How does a binder hold on to a surface where greasy side chains lie among charged ones? On this helical face of S-adenosylmethionine decarboxylase from Cyanophyceae, it must cover isoleucines and a phenylalanine while accommodating the acids, bases and amides around them. Our binder is a nanobody, numbered sequentially along its chain rather than by an antibody scheme. Every structure and binding effect here is computed, not measured.

Target sequence: MNIYQCNLSKVRSRDRIVTFLNRLCSEILDMKMYGEPLLERFGQNRPINTGYTIVQLVETSSIVAHFSELNNSVYLEIFSCKPYDPNIVSDFCCNYFEAETVEQYFLERK

Starting nanobody: DVQLQESGGGLVQAGGSLRLSCAASGSTLTDYSVGWWRQAPGKEREFVARISRKGEIYLADSVKGRFTISIDSAENTLALQMNRLKPEDTAVYYCFAIDDRAYWGQGTQVTVSS

The two are predicted to dock like this:
Amino acid sequence: MNIYQCNLSKVRSRDRIVTFLNRLCSEILDMKMYGEPLLERFGQNRPINTGYTIVQLVETSSIVAHFSELNNSVYLEIFSCKPYDPNIVSDFCCNYFEAETVEQYFLERK
Amino acid sequence: DVQLQESGGGLVQAGGSLRLSCAASGSTLTDYSVGWWRQAPGKEREFVARISRKGEIYLADSVKGRFTISIDSAENTLALQMNRLKPEDTAVYYCFAIDDRAYWGQGTQVTVSS
């Protein structure tokens, strides 16, 4: 899932990213987070790559996201063995980041 | 914040129809992505139907052709028309609204007897 034209104040804020992750897991996906997220800000020497990266384990699954501060973009991957509705996730992400467009890619695995 | 209250659940025979209603207060439903989930005893909750903020309608494959979702903007209510009901449709039905977080109603029981 690629999320474009986001509100930069949310994309570059550690606290707003943690809030996003908590709401995504608990309110949208109904998936229990396992442990603390790995969350680091990278790319100090290359502005195109500047932003946070998160990796969060959830029971049976993982969530990975990259936050591009230069592009006001979020690149989100949800790898889940539990079913979820990608359209609801897209609506939530679009609303949370106040984004104008979302590109969604969904692959069902059996 | 939006508060959601479901109504219209009950007992119906297989092949019958029910219309669920979700009254919203505190905010306007058209500002949200709105819809219905259901949960049968001992099962995970299941997506049923949704209307996006742009008015696009999404239905689960299991209910396509049988269920219709709509918003009454004047009454600020969300409706789910359920036709040709099957015992498998037995569940508690929850209204939801989603913006930068999710809001839920308390649920209404739908029971379909064979």

At the start, the binder's CDR3 lies against target Arg23, Glu27, Ile28, Phe92, Asn95 and Tyr96. Its framework helps cover target Ile88, while CDR1 and CDR2 reach target Asp91. All substitutions are in the binder, each round building on the running best.

## Round 1: Positions 33, 100 and 102

Binder Ser33 hydrogen-bonds to target Asp91, binder Asp100 forms a salt bridge with target Arg23, and binder Ala102 rests on target Glu27. What follows from Ser33Gly, Asp100Glu and Ala102Trp?

The variant ranks lower and has no reliable pose. A lost hydroxyl, a longer acid or a bulky ring could each be responsible.

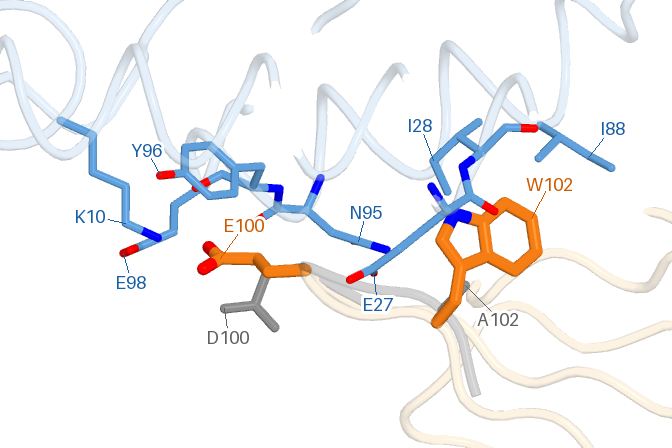
Asp100Glu and Ala102Trp are overlaid on the earlier pose near target Glu27, Ile28 and Tyr96, with old side chains gray, new ones orange and target residues blue. Throughout, dashed lines are the polar contacts of just the one model drawn; the text goes by what most predictions agree on, which may be fewer bonds.

## Round 2: Positions 33 and 99

Binder Ser33 bonds to target Asp91, and binder Asp99 makes a backbone hydrogen bond to target Asn95. How do Ser33Thr and Asp99Leu fare?

The pair is expected to enhance affinity and becomes the running best. Thr33 only grazes target Asp91, Leu99 packs against target Asn95, and binder Arg50 gains a salt bridge to target Asp85, though some contacts elsewhere lapse. Shedding a charge near an acidic surface may help, but the credit cannot be divided.

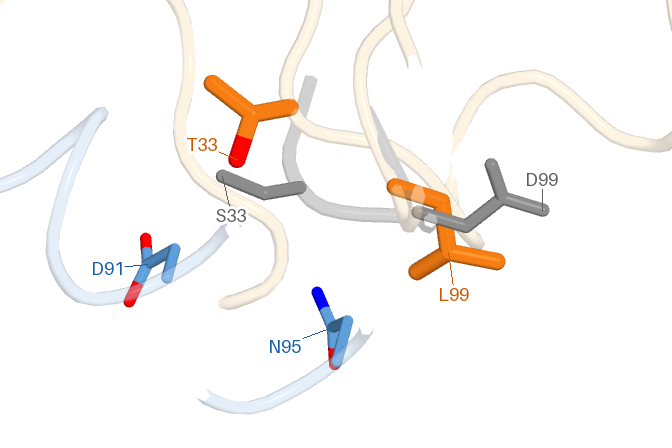
Ser33Thr and Asp99Leu appear with target Asp91 and Asn95.

## Round 3: Positions 98 and 101

Binder Ile98 packs against target Ile28. Binder Arg101 pairs with target Glu27, despite lying near the like charge of target Arg23. What about Ile98Leu with Arg101Val?

This is a much poorer predicted binder, with no dependable placement. Valine cannot form a salt bridge, and leucine branches differently from isoleucine, so either may matter.

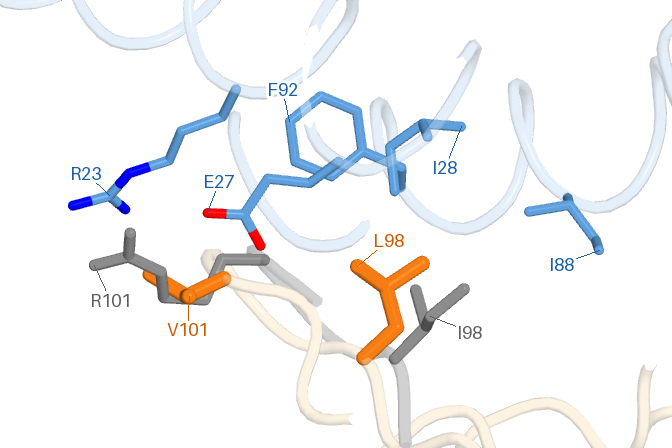
Ile98Leu and Arg101Val are shown near target Arg23, Glu27 and Ile28.

## Round 4: Positions 53, 99 and 102

Binder Arg53 hydrogen-bonds to target Asn95, which binder Leu99 also touches, and binder Ala102 meets target Glu27. What do Arg53Gln, Leu99Ala and Ala102His do?

They are expected to reduce affinity sharply, and the pose is uncertain. Shortening two partners of target Asn95 could be the cause, as could the added histidine.

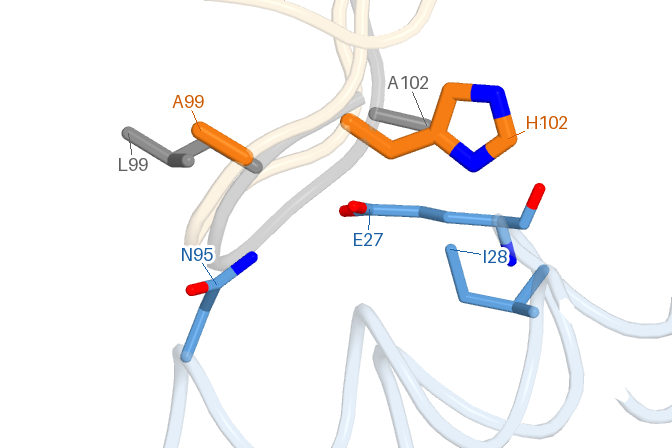
Ala102His and Leu99Ala are overlaid on the earlier pose by target Glu27, Ile28 and Asn95.

## Round 5: Position 98

Binder Ile98, in CDR3, leans on target Ile28. How does Ile98Tyr compare?

It is predicted to be very harmful, leaving no convincing pose. This lone substitution suggests that a large ring with a hydroxyl fits this hydrophobic spot poorly.

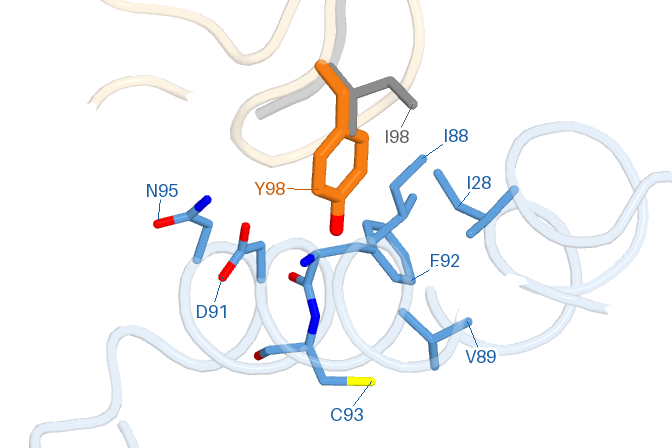
Ile98Tyr is overlaid on the earlier pose among target Ile28, Ile88 and Phe92.

## Round 6: Positions 53 and 102

Binder Arg53 bonds to target Asn95, and binder Ala102 touches target Glu27 through both packing and a backbone bond. Where do Arg53Ala and Ala102Thr land?

They rank far lower, without a settled pose. Alanine cannot replace arginine's hydrogen bond, but both losses of Arg53 come with a change at 102, so its role stays unproven.

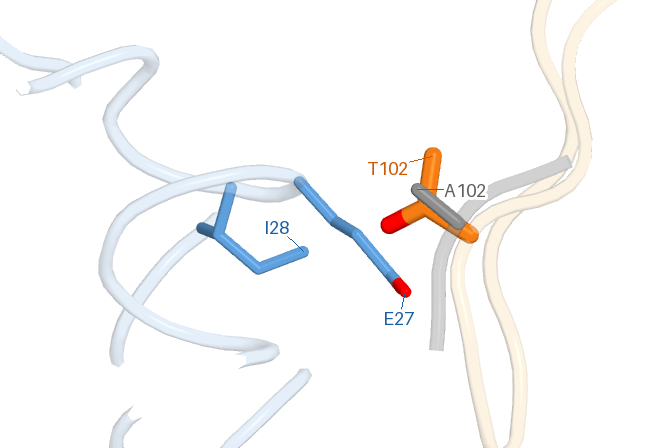
Ala102Thr is overlaid on the earlier pose beside target Glu27 and Ile28.

## Round 7: Positions 100 and 102

Binder Asp100 makes a backbone hydrogen bond to target Arg23, while binder Ala102 sits on target Glu27. What comes of Asp100Gly and Ala102Asn?

We get a far weaker predicted binder that cannot be placed reliably. Glycine may loosen the loop, and asparagine may sit badly near target Ile28.

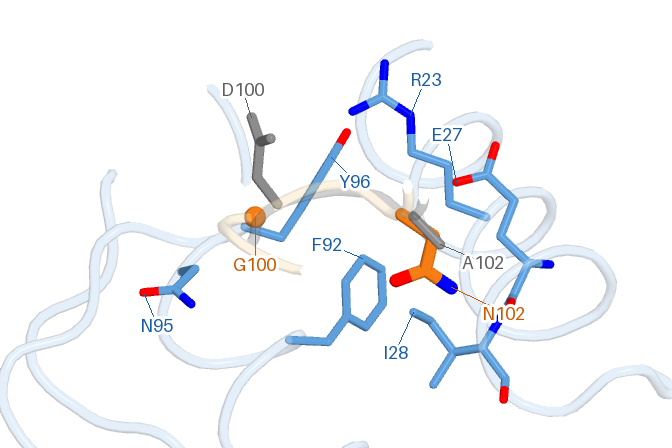
Ala102Asn and Asp100Gly are overlaid on the earlier pose near target Arg23, Glu27 and Ile28.

## Round 8: Positions 99, 100 and 102

Binder Leu99, Asp100 and Ala102 contact target Asn95, Arg23 and Glu27, respectively. What happens with Leu99Phe, Asp100Ser and Ala102Asn?

Affinity is expected to fall steeply, again with the pose unresolved. This round and the previous one both remove the acid at 100 and add Asn102, so those explanations remain entangled.

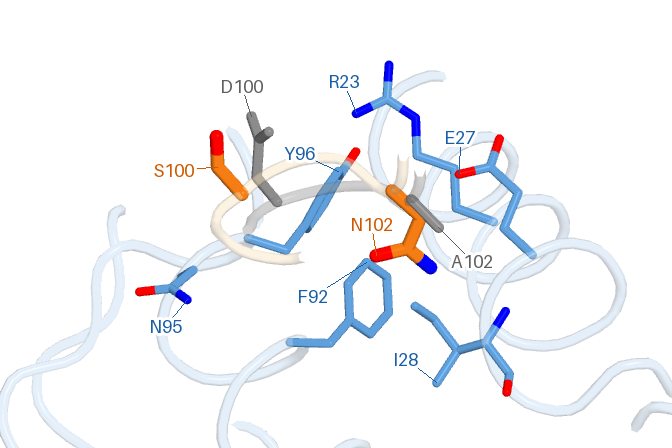
Ala102Asn and Asp100Ser are overlaid on the earlier pose near target Arg23, Glu27 and Tyr96.

## Round 9: Position 98

Return to binder Ile98 and its contact with target Ile28. How is an amide received, as in Ile98Gln?

The design ranks far lower, and no trustworthy pose emerges. Taken with tyrosine, this suggests that the position needs a compact, nonpolar side chain.

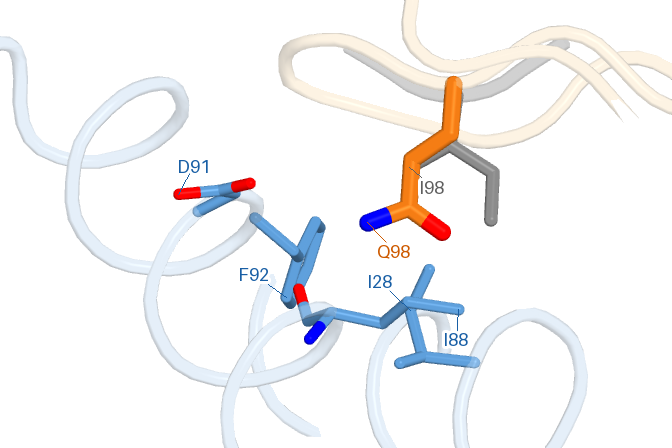
Ile98Gln is overlaid on the earlier pose among target Ile28, Ile88 and Phe92.

## Round 10: Positions 99 and 101

Binder Leu99 lies against target Asn95, and binder Arg101 bridges to target Glu27. What is the effect of Leu99Ile and Arg101Lys?

Conservative as they look, together they are predicted to be very harmful, with no clear docking. Lysine lacks arginine's broad bonding group and isoleucine branches closer to the backbone, so shape may count alongside charge.

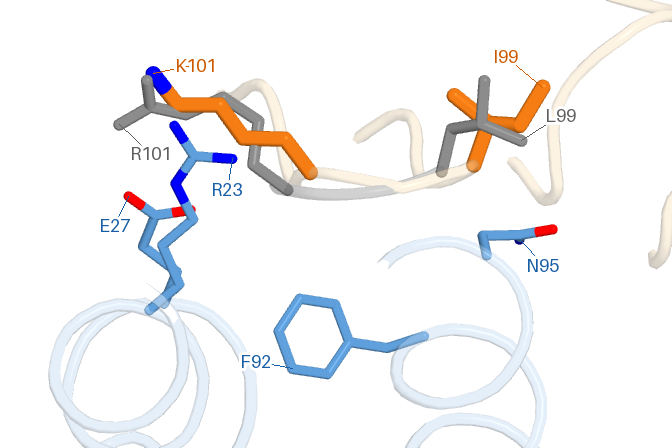
Arg101Lys and Leu99Ile are overlaid on the earlier pose near target Arg23, Glu27 and Asn95.

## Round 11: Position 33

Binder Thr33, in CDR1, just brushes target Asp91. What does Thr33Gln bring?

It is predicted to be harmless but no real advance, so Thr33 stays. Gln33 reaches target Ile88, and binder Arg45 bonds to the backbone of target Glu27. New contacts need not raise the ranking.

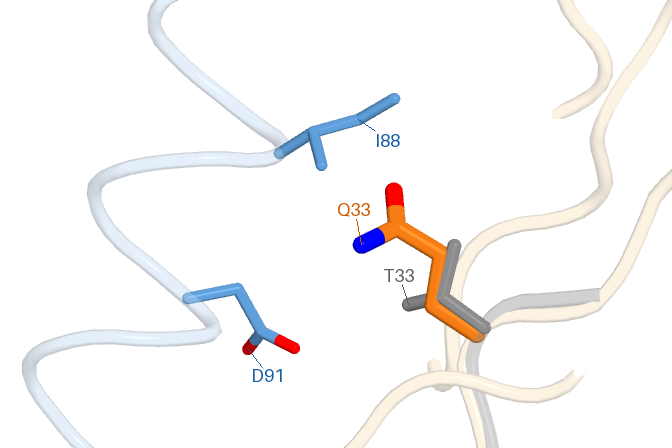
Thr33Gln is shown with target Ile88 and Asp91.

## Round 12: Position 52

Binder Ser52, in CDR2, has no lasting contact with the target. What should we expect of Ser52Asn?

It is expected to be a stronger binder and takes over as the running best. Asn52 merely skims target Asp91. Binder Arg45 bonds to the backbone of target Glu27, and binder Phe47 replaces Arg50 as a partner of target Asp85, while binder Ala102 loses its packing. The benefit may be indirect, since the contacts offer no clear explanation.

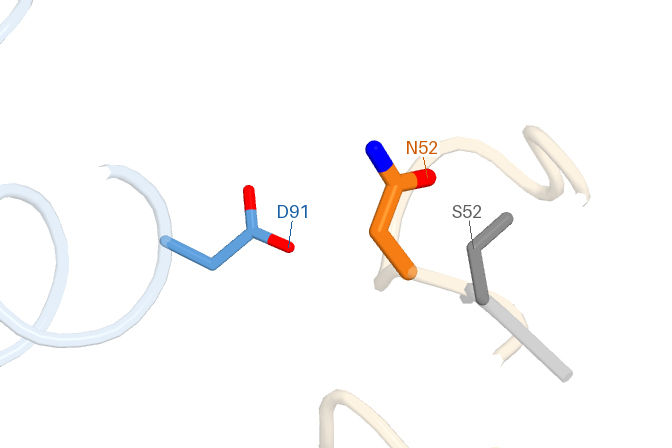
Ser52Asn appears beside target Asp91.

## Round 13: Positions 31, 58 and 99

Binder Asp31 has no steady partner, binder Tyr58 packs against target Asp85, and binder Leu99 against target Asn95. How do Asp31Glu, Tyr58Phe and Leu99Asp perform?

They make a poorer predicted binder. Neither Glu31 nor Phe58 holds a contact, and Asp99 regains its backbone bond to target Asn95. Binder Arg50 shifts its salt bridge from target Asp91 to Asp85. The result fits a preference for leucine at 99 without isolating it.

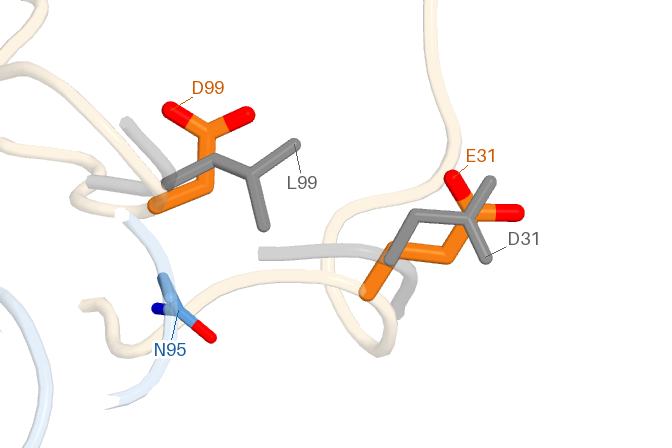
Leu99Asp and Asp31Glu are shown, with target Asn95.

## Round 14: Positions 50, 98 and 100

Binder Arg50 pairs with target Asp91, binder Ile98 touches target Ile28 and Phe92, and binder Asp100 pairs with target Arg23. What results from Arg50Asp, Ile98Met and Asp100Arg?

The trio is expected to reduce affinity greatly, and no firm pose is found. Turning two salt bridges into like-charge pairs is a plausible cause, though methionine may contribute.

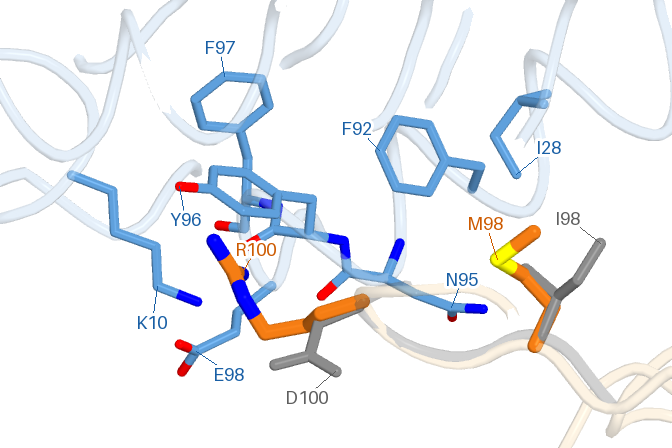
Ile98Met and Asp100Arg are overlaid on the earlier pose near target Ile28, Phe92 and Tyr96.

## Round 15: Positions 58, 96 and 102

Binder Tyr58 rests on target Asp85, binder Phe96 covers target Ile88, and binder Ala102 keeps a backbone bond to target Glu27. What do Tyr58Ile, Phe96Tyr and Ala102Leu deliver?

This variant ranks far higher and becomes the running best. Ile58 meets target Asn87, and the binder's Tyr96 still covers target Ile88. Leu102 keeps the backbone bond and packs against target Glu27 and Ile28, the latter no longer touched by binder Ile98. Binder Thr33 and Ile98 gain hydrogen bonds to target Asn95, and binder Lys54 gains one to the backbone of target Glu100.

Leucine may supply nonpolar reach without the rings or polar groups tried earlier at 102, but the credit belongs to the set.

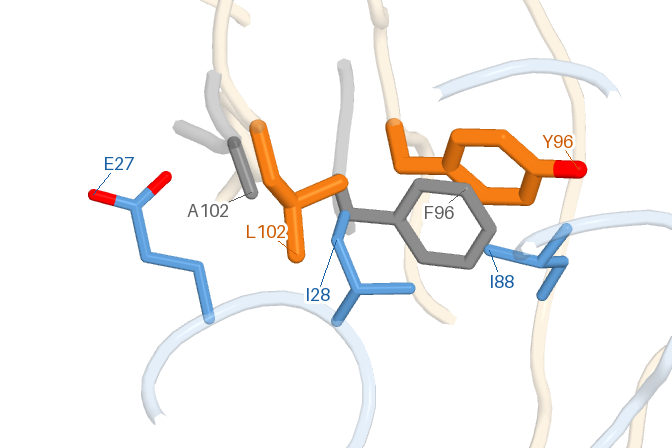
Ala102Leu and Phe96Tyr are shown with target Glu27, Ile28 and Ile88.

## Round 16: Positions 50, 100 and 102

Binder Arg50 and Asp100 form salt bridges with target Asp91 and Arg23, respectively, and binder Leu102 covers target Glu27 and Ile28. What of Arg50Glu, Asp100Ser and Leu102Trp?

The design is expected to be a much weaker binder, and its placement is doubtful. Neither salt bridge can form, and tryptophan may crowd its neighbors.

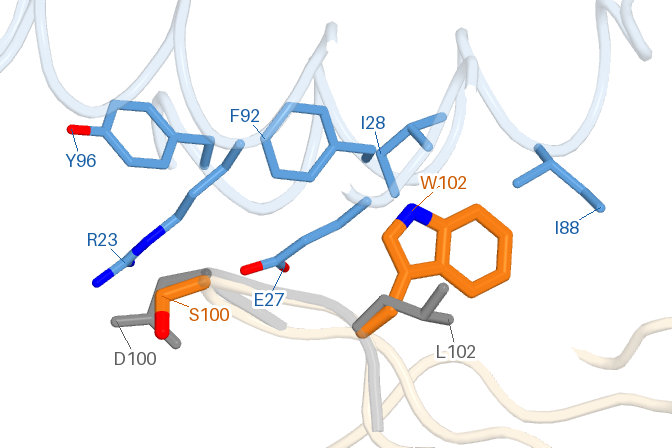
Leu102Trp and Asp100Ser are overlaid on the earlier pose near target Arg23, Glu27 and Ile28.

## Round 17: Position 99

Binder Leu99 now only grazes target Phe92, Asn95 and Tyr96. How does Leu99Thr turn out?

It is predicted to be harmful, so leucine stays. Thr99 lightly touches target Asn95 and Tyr96, and binder Asp100 gains packing on that tyrosine. Such faint contacts explain little, though leucine may help shape the loop.

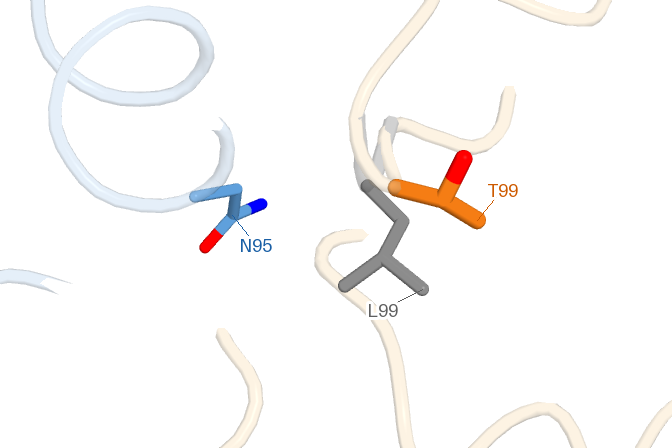
Leu99Thr is shown beside target Asn95.

## What this target wants

The best design overall comes from round 15 and carries Ser33Thr, Ser52Asn, Tyr58Ile, Phe96Tyr, Asp99Leu and Ala102Leu. It ranks far above the start, with a moderately confident predicted interface.

Final nanobody: DVQLQESGGGLVQAGGSLRLSCAASGSTLTDYTVGWWRQAPGKEREFVARINRKGEIILADSVKGRFTISIDSAENTLALQMNRLKPEDTAVYYCYAILDRLYWGQGTQVTVSS

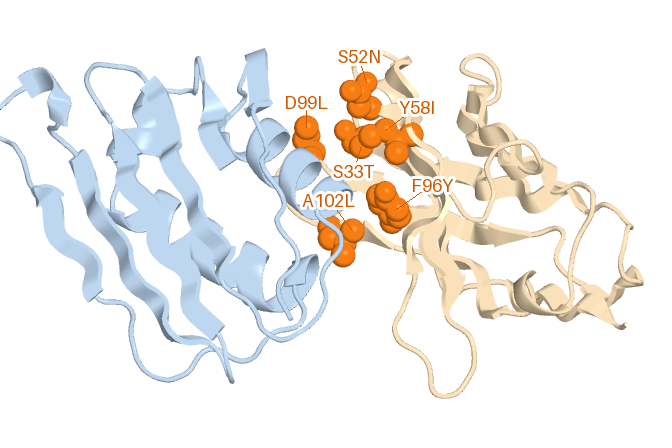
The whole final complex shows the target in pale blue and the binder in pale orange, with side chains that differ from the start as orange spheres.

The predictions favor a hydrophobic center flanked by matched charges. Binder Trp37, Phe47 and Tyr96 cover target Ile88 with aromatic rings, while binder Ile98 and Leu102 put aliphatic side chains on target Phe92 and Ile28. Around them, binder Arg50, Asp100 and Arg101 pair with target Asp91, Arg23 and Glu27, respectively. At the edges, binder Thr33 and Lys54 supply hydrogen bonds, and binder Ile58 packs on target Asn87.

Single substitutions give the firmest evidence: the predictions prefer isoleucine to tyrosine or glutamine at 98, leucine to threonine at 99, and asparagine to serine at 52, while 33 accepts threonine or glutamine. More tentatively, because the changes come in groups, they disfavor disturbing the three salt bridges, removing binder Arg53, or placing a ring or polar side chain at 102.